Reading a nanobody interface on a Paramecium ACB domain

The target is an ACB (acyl-CoA-binding) domain-containing protein from Paramecium. The sequence used here may be just one domain of it.

Target sequence: MSTVQERFDLVQKFIKSGNTGGKELDNSQKLQLYALFKQISEGPCKGSAPSKLKVVERAKYDAWKKLGSISKEKAQEQYIKVIEGVWPKWNEKAKL

The binder is a nanobody of 119 residues, whose three binding loops are called CDR1, CDR2 and CDR3.

Starting design: QVQLQESGGGLVQSGGSLRLSCAASRNASSPVKTGWYRQAPGNQRELVASINSEGITNYVDSVKGRFTISRDIAENTVYLQMNSLNPEDTAVYYCKGYFYIDGMLLSYWGKGTQVTVSS

Predicted starting complex, target first:
């Protein structure tokens, strides 16, 4: 079991706790985390792109597709980095 | 995606009670945390009470002992019981739900319900 997996699990515990204060994710951060979470849970993006007229669906597809074949572990590292950028002290709150 | 619907507002005399409901849309998961907020004319929207998935509640001092936040998990609904209302409680009341979706905590506001407390 990698230390990355353990840290990812703790980050998920932090998110699920709701102890995130009043700080909100912006749209770019939401897309990054969506893509990384999909890579972690389902692997690299498959299938064809949605219509460009479906703006949100296409943006989600593009963000996920852009990750290419990065490993689950690498995706977890990047996910944690995004969370740390928003909540630098997330690890202190997860222990509560 | 997630839709929150407040209900239970209205006009009530000072000293009276109202119970507000915040129902999440049928396809929504249970929220990780729900808060009731209020906004009087000319003021910022302020937190009144919150409840998390463990049932831990928080209240602002001005409503402690008078307001009770609770939830019905089966109905995916959060309530605010407001007792001993006074004119200073007059505001639009909003619920805000925080949901764990795709590894993220995403928040949604309800449309609000008017509460008016007359002398």
């Amino acid at each position: 079991m990698s230390t990355v997996q353990e840290r990812f699990d703790l980050v998920q515990k932090f998110i699920k706790s709701g102890n995130t204060g009043g700080k909100e994710l912006d749209n770019s951060q939401k897309l990054q985390l969506y893509a990384l979470f999909k890579q972690i849970s389902e692997g690299p993006c498959k299938g064809s792109a949605p219509s460009k007229l479906k703006v949100v669906e296409r943006a989600k597809y593009d963000a996920w597709k852009k990750l290419g074949s990065i490993s689950k572990e690498k995706a977890q590292e990047q996910y944690i980095k995004v969370i740390e950028g928003v909540w630098p002290k997330w690890n202190e709150k997860a222990k509560l | 995606q997630v839709q929150l619907q407040e209900s239970g507002g209205g006009l009530v005399q000072s000293g009276g009670s109202l119970r507000l409901s915040c129902a999440a849309s049928r396809n929504a998961s249970s929220p990780v945390k729900t808060g009731w907020y209020r906004q009087a004319p000319g003021n910022q929207r302020e937190l009144v009470a919150s409840i998390n998935s463990e049932g831990i509640t928080n209240y602002v001092d001005s409503v402690k002992g008078r307001f009770t936040i609770s939830r019905d998990i089966a109905e995916n609904t959060v309530y605010l019981q407001m007792n001993s209302l006074n004119p200073e409680d007059t505001a639009v009341y909003y619920c805000k739900g925080y949901f764990y979706i795709d590894g993220m905590l995403l928040s949604y506001w309800g449309k609000g319900t008017q509460v008016t407390v007359s002398s």

The site on the target takes in a helical stretch from Gln12 to Ser17, a glycine-rich loop from Gly18 to Leu25, and a helical surface bearing Lys30, Leu33, Tyr34 and Phe37. The target's Lys60, Tyr79 and Trp87 complete it. Residues are numbered sequentially along each chain, so the nanobody's numbers follow no antibody scheme.

Nothing here is measured: the structures are computed, and each change in binding is a model's prediction for that interface. Every trial makes one edit to the baseline, meaning the best design so far.

What happens with phenylalanine in place of Gly103? This CDR3 glycine makes a backbone hydrogen bond to the target's Tyr79. Predicted binding is much weaker, and the nanobody no longer has a reliable placement on the target. Glycine has only a hydrogen for a side chain, so it can bring the backbone very close to another surface. There may be no room here for anything more.

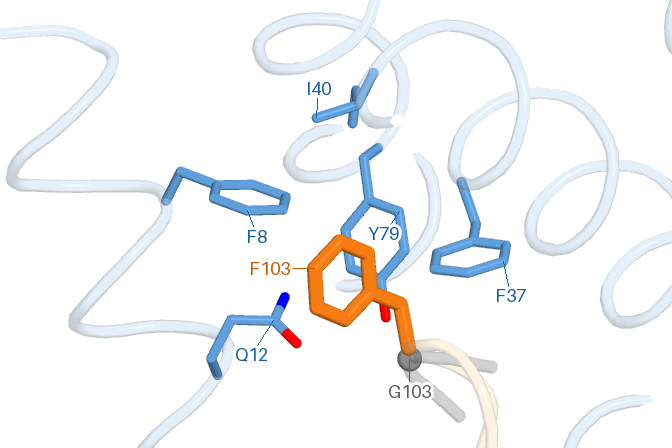
Phenylalanine in place of Gly103 near the target's Gln12, Phe37 and Tyr79, with the old residue in gray, the new side chain in orange and target residues in blue. The close-ups each come from a single predicted structure, whose polar contacts are dashed; some don't hold up in repeat predictions, and the text doesn't count them.

How does the design fare with arginine in place of Ser107, a CDR3 residue that hydrogen-bonds to the target's Glu24? The edit makes predicted binding much weaker. Arginine lies against Glu24 and forms a salt bridge with it, but the binder's Met104 loses contact with the target's Leu25. Fitting in the long side chain may shift the loop, at a cost the new charge pair cannot repay.

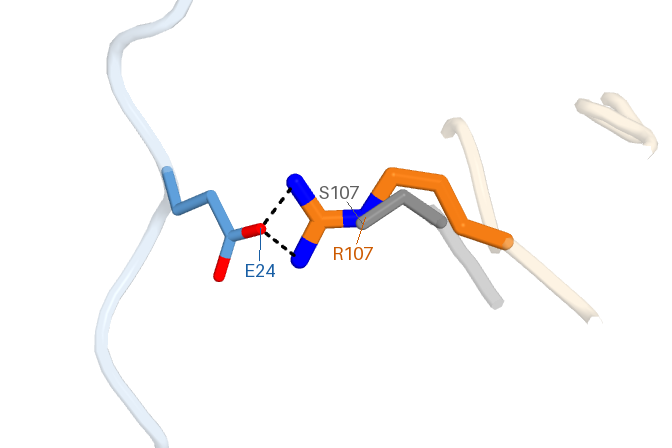
Arginine in place of Ser107, with the target's Glu24.

What about phenylalanine in place of Tyr100? In CDR3, the tyrosine hydrogen-bonds to the target's Gln12 and rests on Ile15 and Lys16. Predicted binding is stronger, and Phe100 joins the baseline. The hydrogen bond goes with the hydroxyl, while the ring keeps Ile15 and Lys16 and adds the target's Phe37.

Elsewhere, the binder's Val32 and Lys33 gain contact with the target's Gly18, and its Asn52 bonds to the backbone of Ser17, although its Met104 leaves Leu25 and Leu33. A purely nonpolar ring probably settles better here, letting CDR1 and CDR2 draw closer.

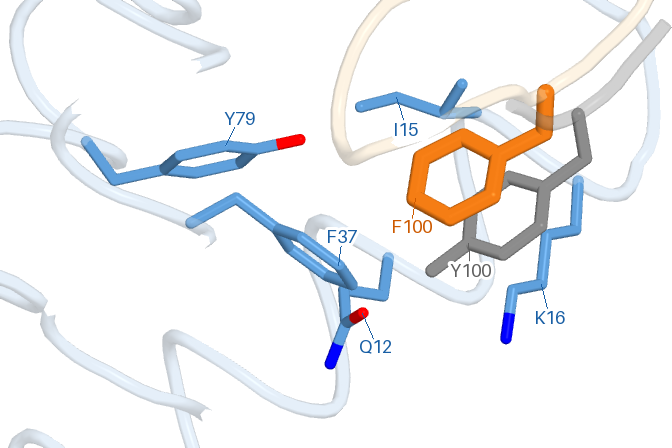
Phenylalanine in place of Tyr100, with the target's Gln12, Ile15, Lys16, Phe37 and Tyr79.

What follows from methionine in place of Val32, which reaches from CDR1 to the target's Lys16 and Gly18? Binding is predicted to be much weaker. Methionine touches Ile15 and Lys16 but not Gly18. The binder's Asn52 also loses its bond to the target's Ser17, and its Leu105 parts from Trp87. The longer side chain may prop the two surfaces apart.

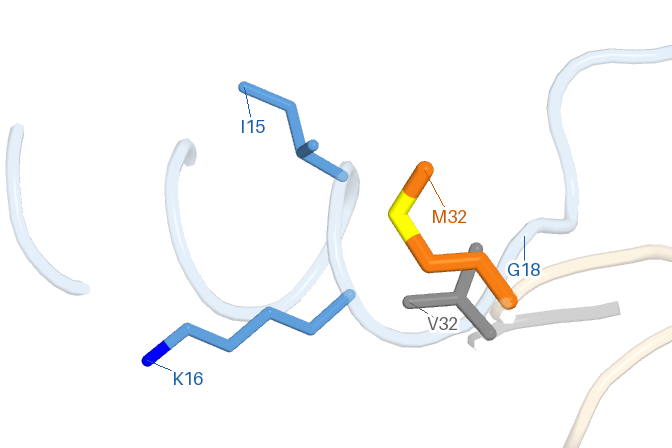
Methionine in place of Val32, with the target's Ile15, Lys16 and Gly18.

How does proline in place of Phe100 compare, given that the CDR3 ring now sits against the target's Ile15, Lys16 and Phe37? It leaves predicted binding much weaker. Proline only grazes Ile15, and the binder's Lys33, Asn52 and Leu105 lose their respective contacts with Gly18, Ser17 and Trp87. Proline probably cannot fill the space the aromatic ring occupied, and it also constrains the backbone.

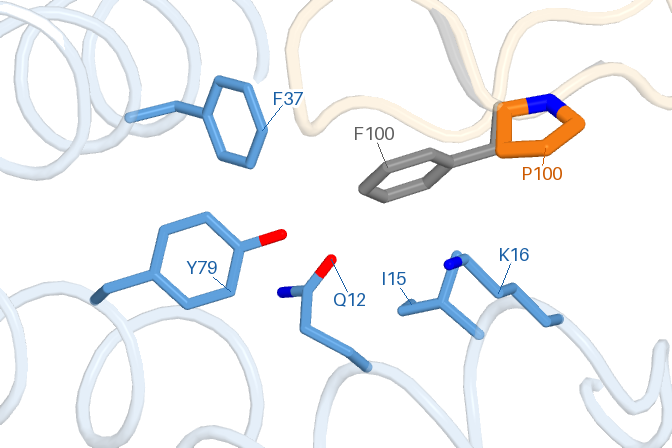
Proline in place of Phe100, with the target's Ile15, Lys16 and Phe37.

And lysine in place of Gly103, where the CDR3 backbone bonds to the target's Tyr79? Predicted binding is far weaker, with no dependable model of the complex. Lysine is flexible and charged where phenylalanine is rigid and nonpolar, so their shared result points toward a lack of space.

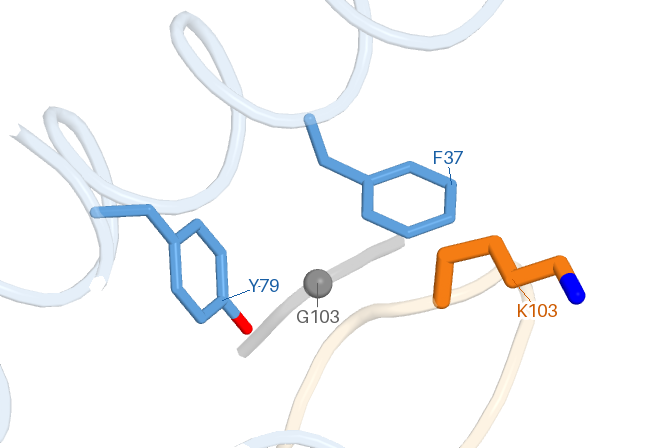
Lysine in place of Gly103, with the target's Phe37 and Tyr79.

What does isoleucine in place of Phe100 do to the CDR3 contact with the target's Ile15, Lys16 and Phe37? The prediction is for much weaker binding. Isoleucine keeps Ile15 and Lys16 but misses Phe37, and a new salt bridge between the binder's Asp102 and the target's Lys60 does not make up the difference. Being hydrophobic seems insufficient here; the breadth and flatness of a ring probably matter too.

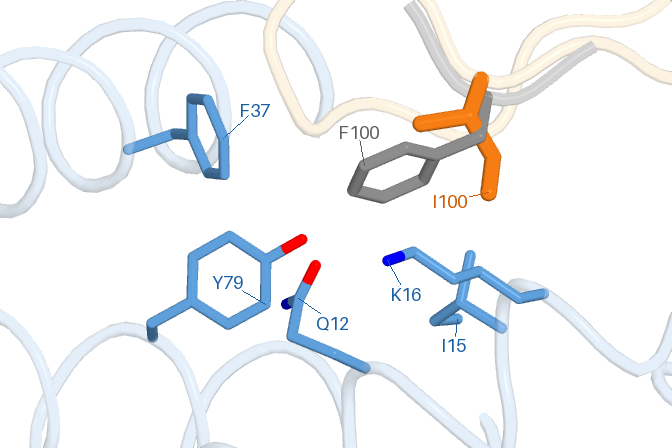
Isoleucine in place of Phe100, with the target's Ile15, Lys16 and Phe37.

What happens in CDR2 with leucine in place of Ser53, which hydrogen-bonds to the backbone of the target's Lys16? Predicted binding is weaker. Leucine merely brushes Lys16, and the binder's Val32 loses the target's Gly18. With no hydroxyl, leucine cannot keep the bond, and its bulk probably hinders a close approach.

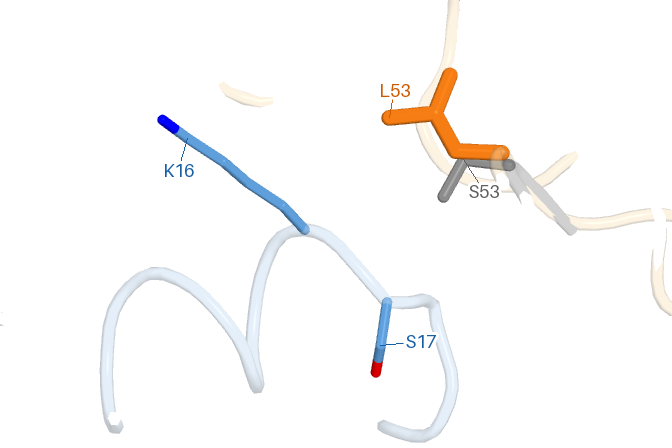
Leucine in place of Ser53, with the target's Lys16 and Ser17.

What is the effect of tyrosine in place of Lys96, the CDR3 residue that forms a salt bridge with the target's Glu24? Predicted binding becomes much weaker, and the nanobody's position is left uncertain. Tyrosine has no positive charge to offer the glutamate. Losing that pairing is a likely cause, though the bulky ring could also contribute.

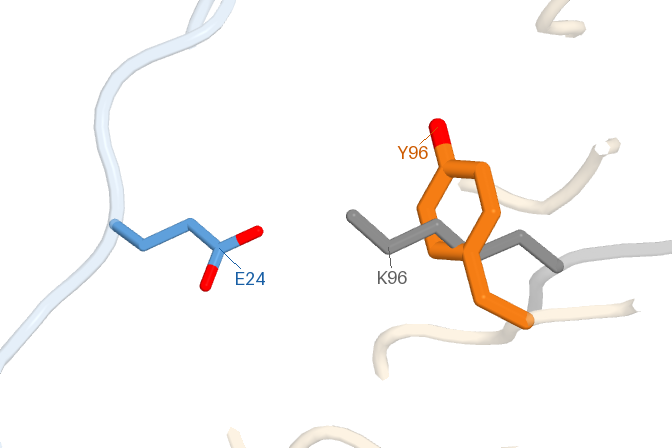
Tyrosine in place of Lys96, with the target's Glu24.

How does aspartate in place of Gly103 fare at the CDR3 backbone bond to the target's Tyr79? Binding is predicted to be far weaker, and no trustworthy arrangement emerges. A negative charge does no better than a positive one, which suggests that the trouble lies in having a side chain at all.

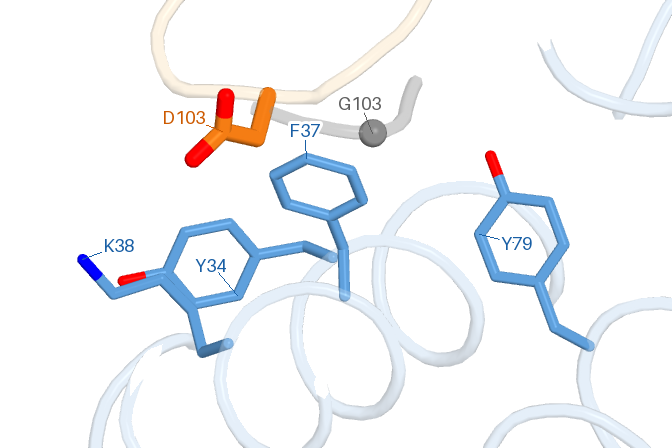
Aspartate in place of Gly103, with the target's Tyr34, Phe37, Lys38 and Tyr79.

What about tryptophan in place of Gly103, the same CDR3 partner of the target's Tyr79? Here too predicted binding is much weaker, without a convincing fit between the proteins. Tryptophan could in principle stack against the target's aromatic residues, but that takes room this position appears to lack.

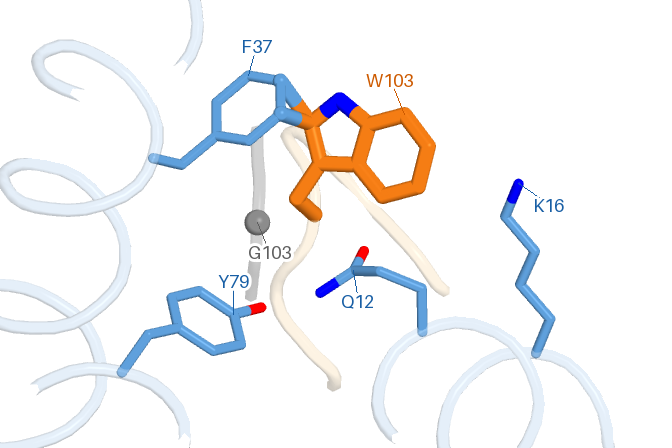
Tryptophan in place of Gly103, with the target's Gln12, Lys16, Phe37 and Tyr79.

Now consider tyrosine in place of Ser53: what comes of changing this CDR2 link to the backbone of the target's Lys16? Much weaker binding is predicted. Tyrosine leans on Lys16 without making the hydrogen bond, while the binder's Val32 loses Gly18 and its Leu105 loses Trp87. Tyrosine has a hydroxyl, but holds it much farther out. Together with leucine, this suggests that the position needs to be both short and polar.

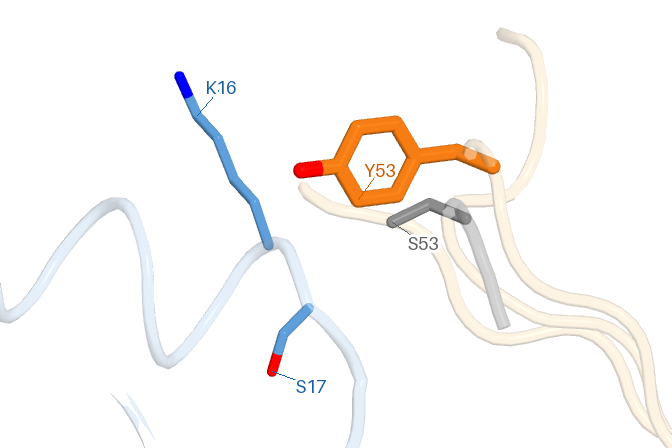
Tyrosine in place of Ser53, with the target's Lys16 and Ser17.

What changes with glutamate in place of Asp102, a CDR3 residue lying against the target's Tyr34? Predicted binding stays about the same, so the baseline keeps aspartate. Glutamate, one carbon longer, retains Tyr34 and forms a salt bridge with the target's Lys60. A pairing between two flexible side chains may gain little over leaving both in water.

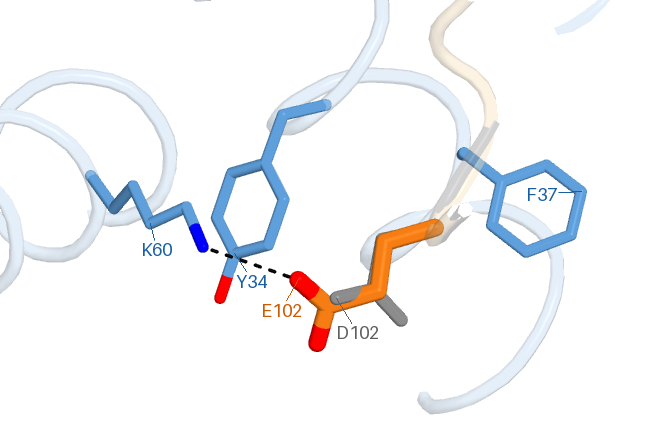
Glutamate in place of Asp102, with the target's Tyr34, Phe37 and Lys60.

How does valine in place of Gly103 compare, at the CDR3 hydrogen bond to the target's Tyr79? Predicted binding is much weaker, and the binder again finds no settled position. Even this compact side chain does as badly as the aromatic and charged ones. Either space is very tight, or the loop needs a backbone shape that only glycine adopts easily.

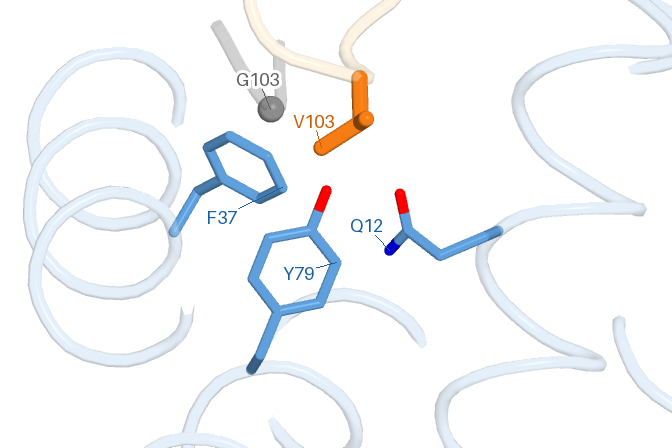
Valine in place of Gly103, with the target's Gln12, Phe37 and Tyr79.

What does phenylalanine in place of Val32 bring, where CDR1 meets the target's Lys16 and Gly18? It makes predicted binding far weaker, and the complex cannot be modelled with confidence. Like methionine, phenylalanine is nonpolar but larger than valine, so size is the likely problem for both.

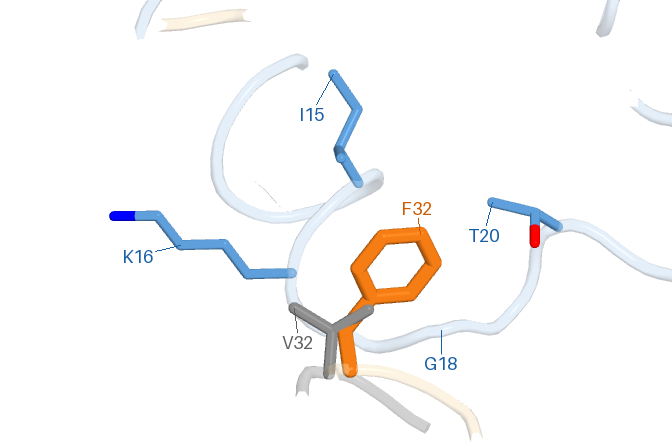
Phenylalanine in place of Val32, with the target's Ile15, Lys16, Gly18 and Thr20.

And asparagine in place of Phe100, the CDR3 ring beside the target's Ile15, Lys16 and Phe37? Predicted binding is much weaker, with no clear placement for the nanobody. A small polar amide is probably a poor match for this largely nonpolar patch. Of the residues tried here, the two aromatic ones do best, with phenylalanine ahead of tyrosine.

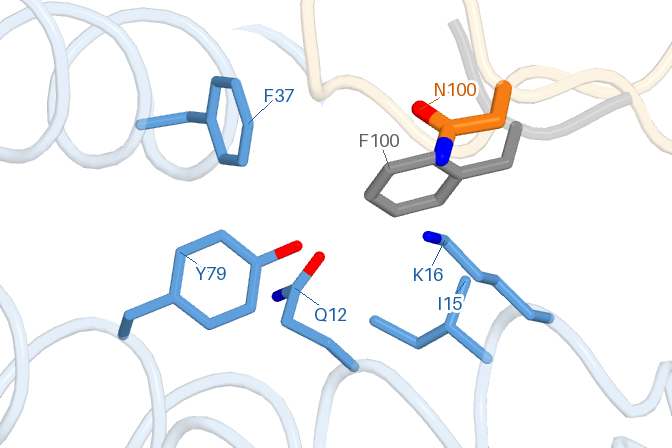
Asparagine in place of Phe100, with the target's Ile15, Lys16 and Phe37.

What happens with isoleucine in place of Thr57, a CDR2 residue with no consistent contact with the target? Predicted binding is stronger, and Ile57 is carried forward alongside Phe100. Isoleucine makes no lasting contact either, but the binder's Glu54 now meets the target's Ser17, while its Lys33 slips from Gly18. The contacts do not really explain the gain, though a small shift in CDR2 is possible.

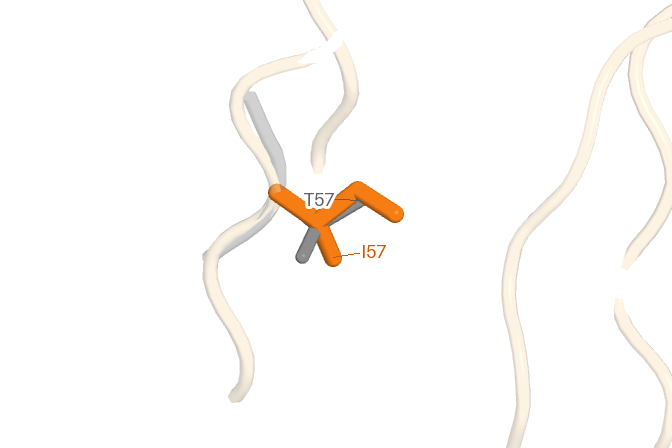
Isoleucine in place of Thr57, with no target residue close enough to be drawn.

How does the design respond to tyrosine in place of Leu106, which rests on the target's Lys30 from CDR3? Binding is predicted to be much weaker, and the proteins have no reliable arrangement. Leucine can lie along the nonpolar stem of a lysine. A longer, rigid ring may not fit the same space, although one substitution cannot establish that.

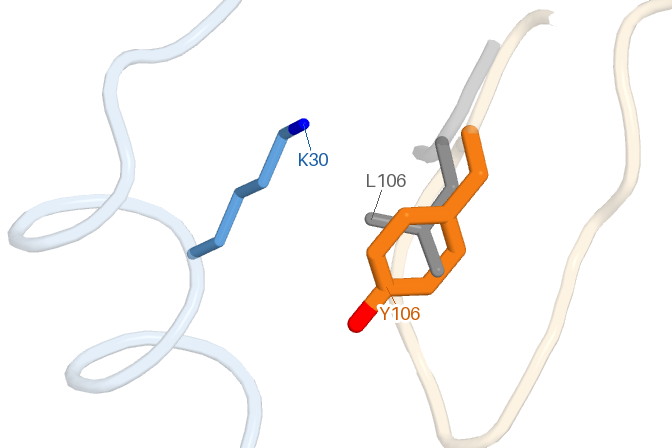
Tyrosine in place of Leu106, with the target's Lys30.

What about tyrosine in place of Lys33, a CDR1 residue that only skims the target's Gly18 and Gly21? Predicted binding is stronger, and Tyr33 enters the baseline. The ring lies against the target's Gly21 and Gly22, and the binder's Tyr98 now both touches Gly22 and hydrogen-bonds to its backbone. In exchange, the binder's Phe100 loses Phe37 and its Leu105 loses Ile15. Glycines leave the target's backbone exposed, which probably gives a flat ring a better resting place than it gives a flexible lysine.

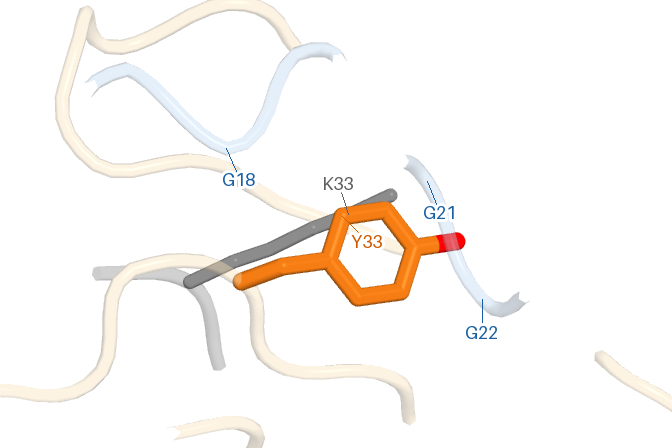
Tyrosine in place of Lys33, with the target's Gly18, Gly21 and Gly22.

The best design overall therefore carries Tyr33, Ile57 and Phe100. Its predicted binding is much stronger than that of the starting design, and its interface is modelled with confidence.

Final design: QVQLQESGGGLVQSGGSLRLSCAASRNASSPVYTGWYRQAPGNQRELVASINSEGIINYVDSVKGRFTISRDIAENTVYLQMNSLNPEDTAVYYCKGYFFIDGMLLSYWGKGTQVTVSS

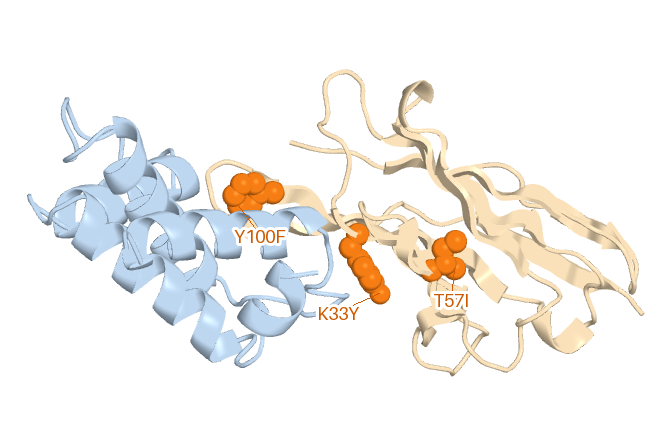
The whole final complex, with the target in pale blue, the binder in pale orange and the side chains that differ from the start as orange spheres.

For this target, the predictions favor a binder with aromatic rings in two places: phenylalanine at position 100 against the target's Ile15 and Lys16, and tyrosine at position 33 against its Gly21 and Gly22. They also favor isoleucine over threonine at position 57, for unclear reasons.

Close approaches appear to need small residues. The binder does best with Gly103 bonding to the target's Tyr79, the compact Val32 against Lys16 and Gly18, and the short, polar Ser53 bonding to the backbone of Lys16 and Ser17. The target's Glu24 is well served by the binder's positive Lys96 and small Ser107, and its Lys30 by the aliphatic Leu106. Position 102, beside the target's Tyr34, accepts either acidic residue. The binder's Asn52, Glu54, Tyr98, Met104 and Leu105 also contribute contacts, but no trial tests their alternatives.

The predictions argue against adding a side chain at binder position 103, adding bulk at 32, 53, 106 or 107, removing the ring at 100, or giving up the lysine at 96. Nor do they reward a salt bridge for its own sake: none of the new ones comes with stronger predicted binding, whereas all three retained edits introduce uncharged side chains and come with new contacts along the target's stretch from Ser17 to Gly22.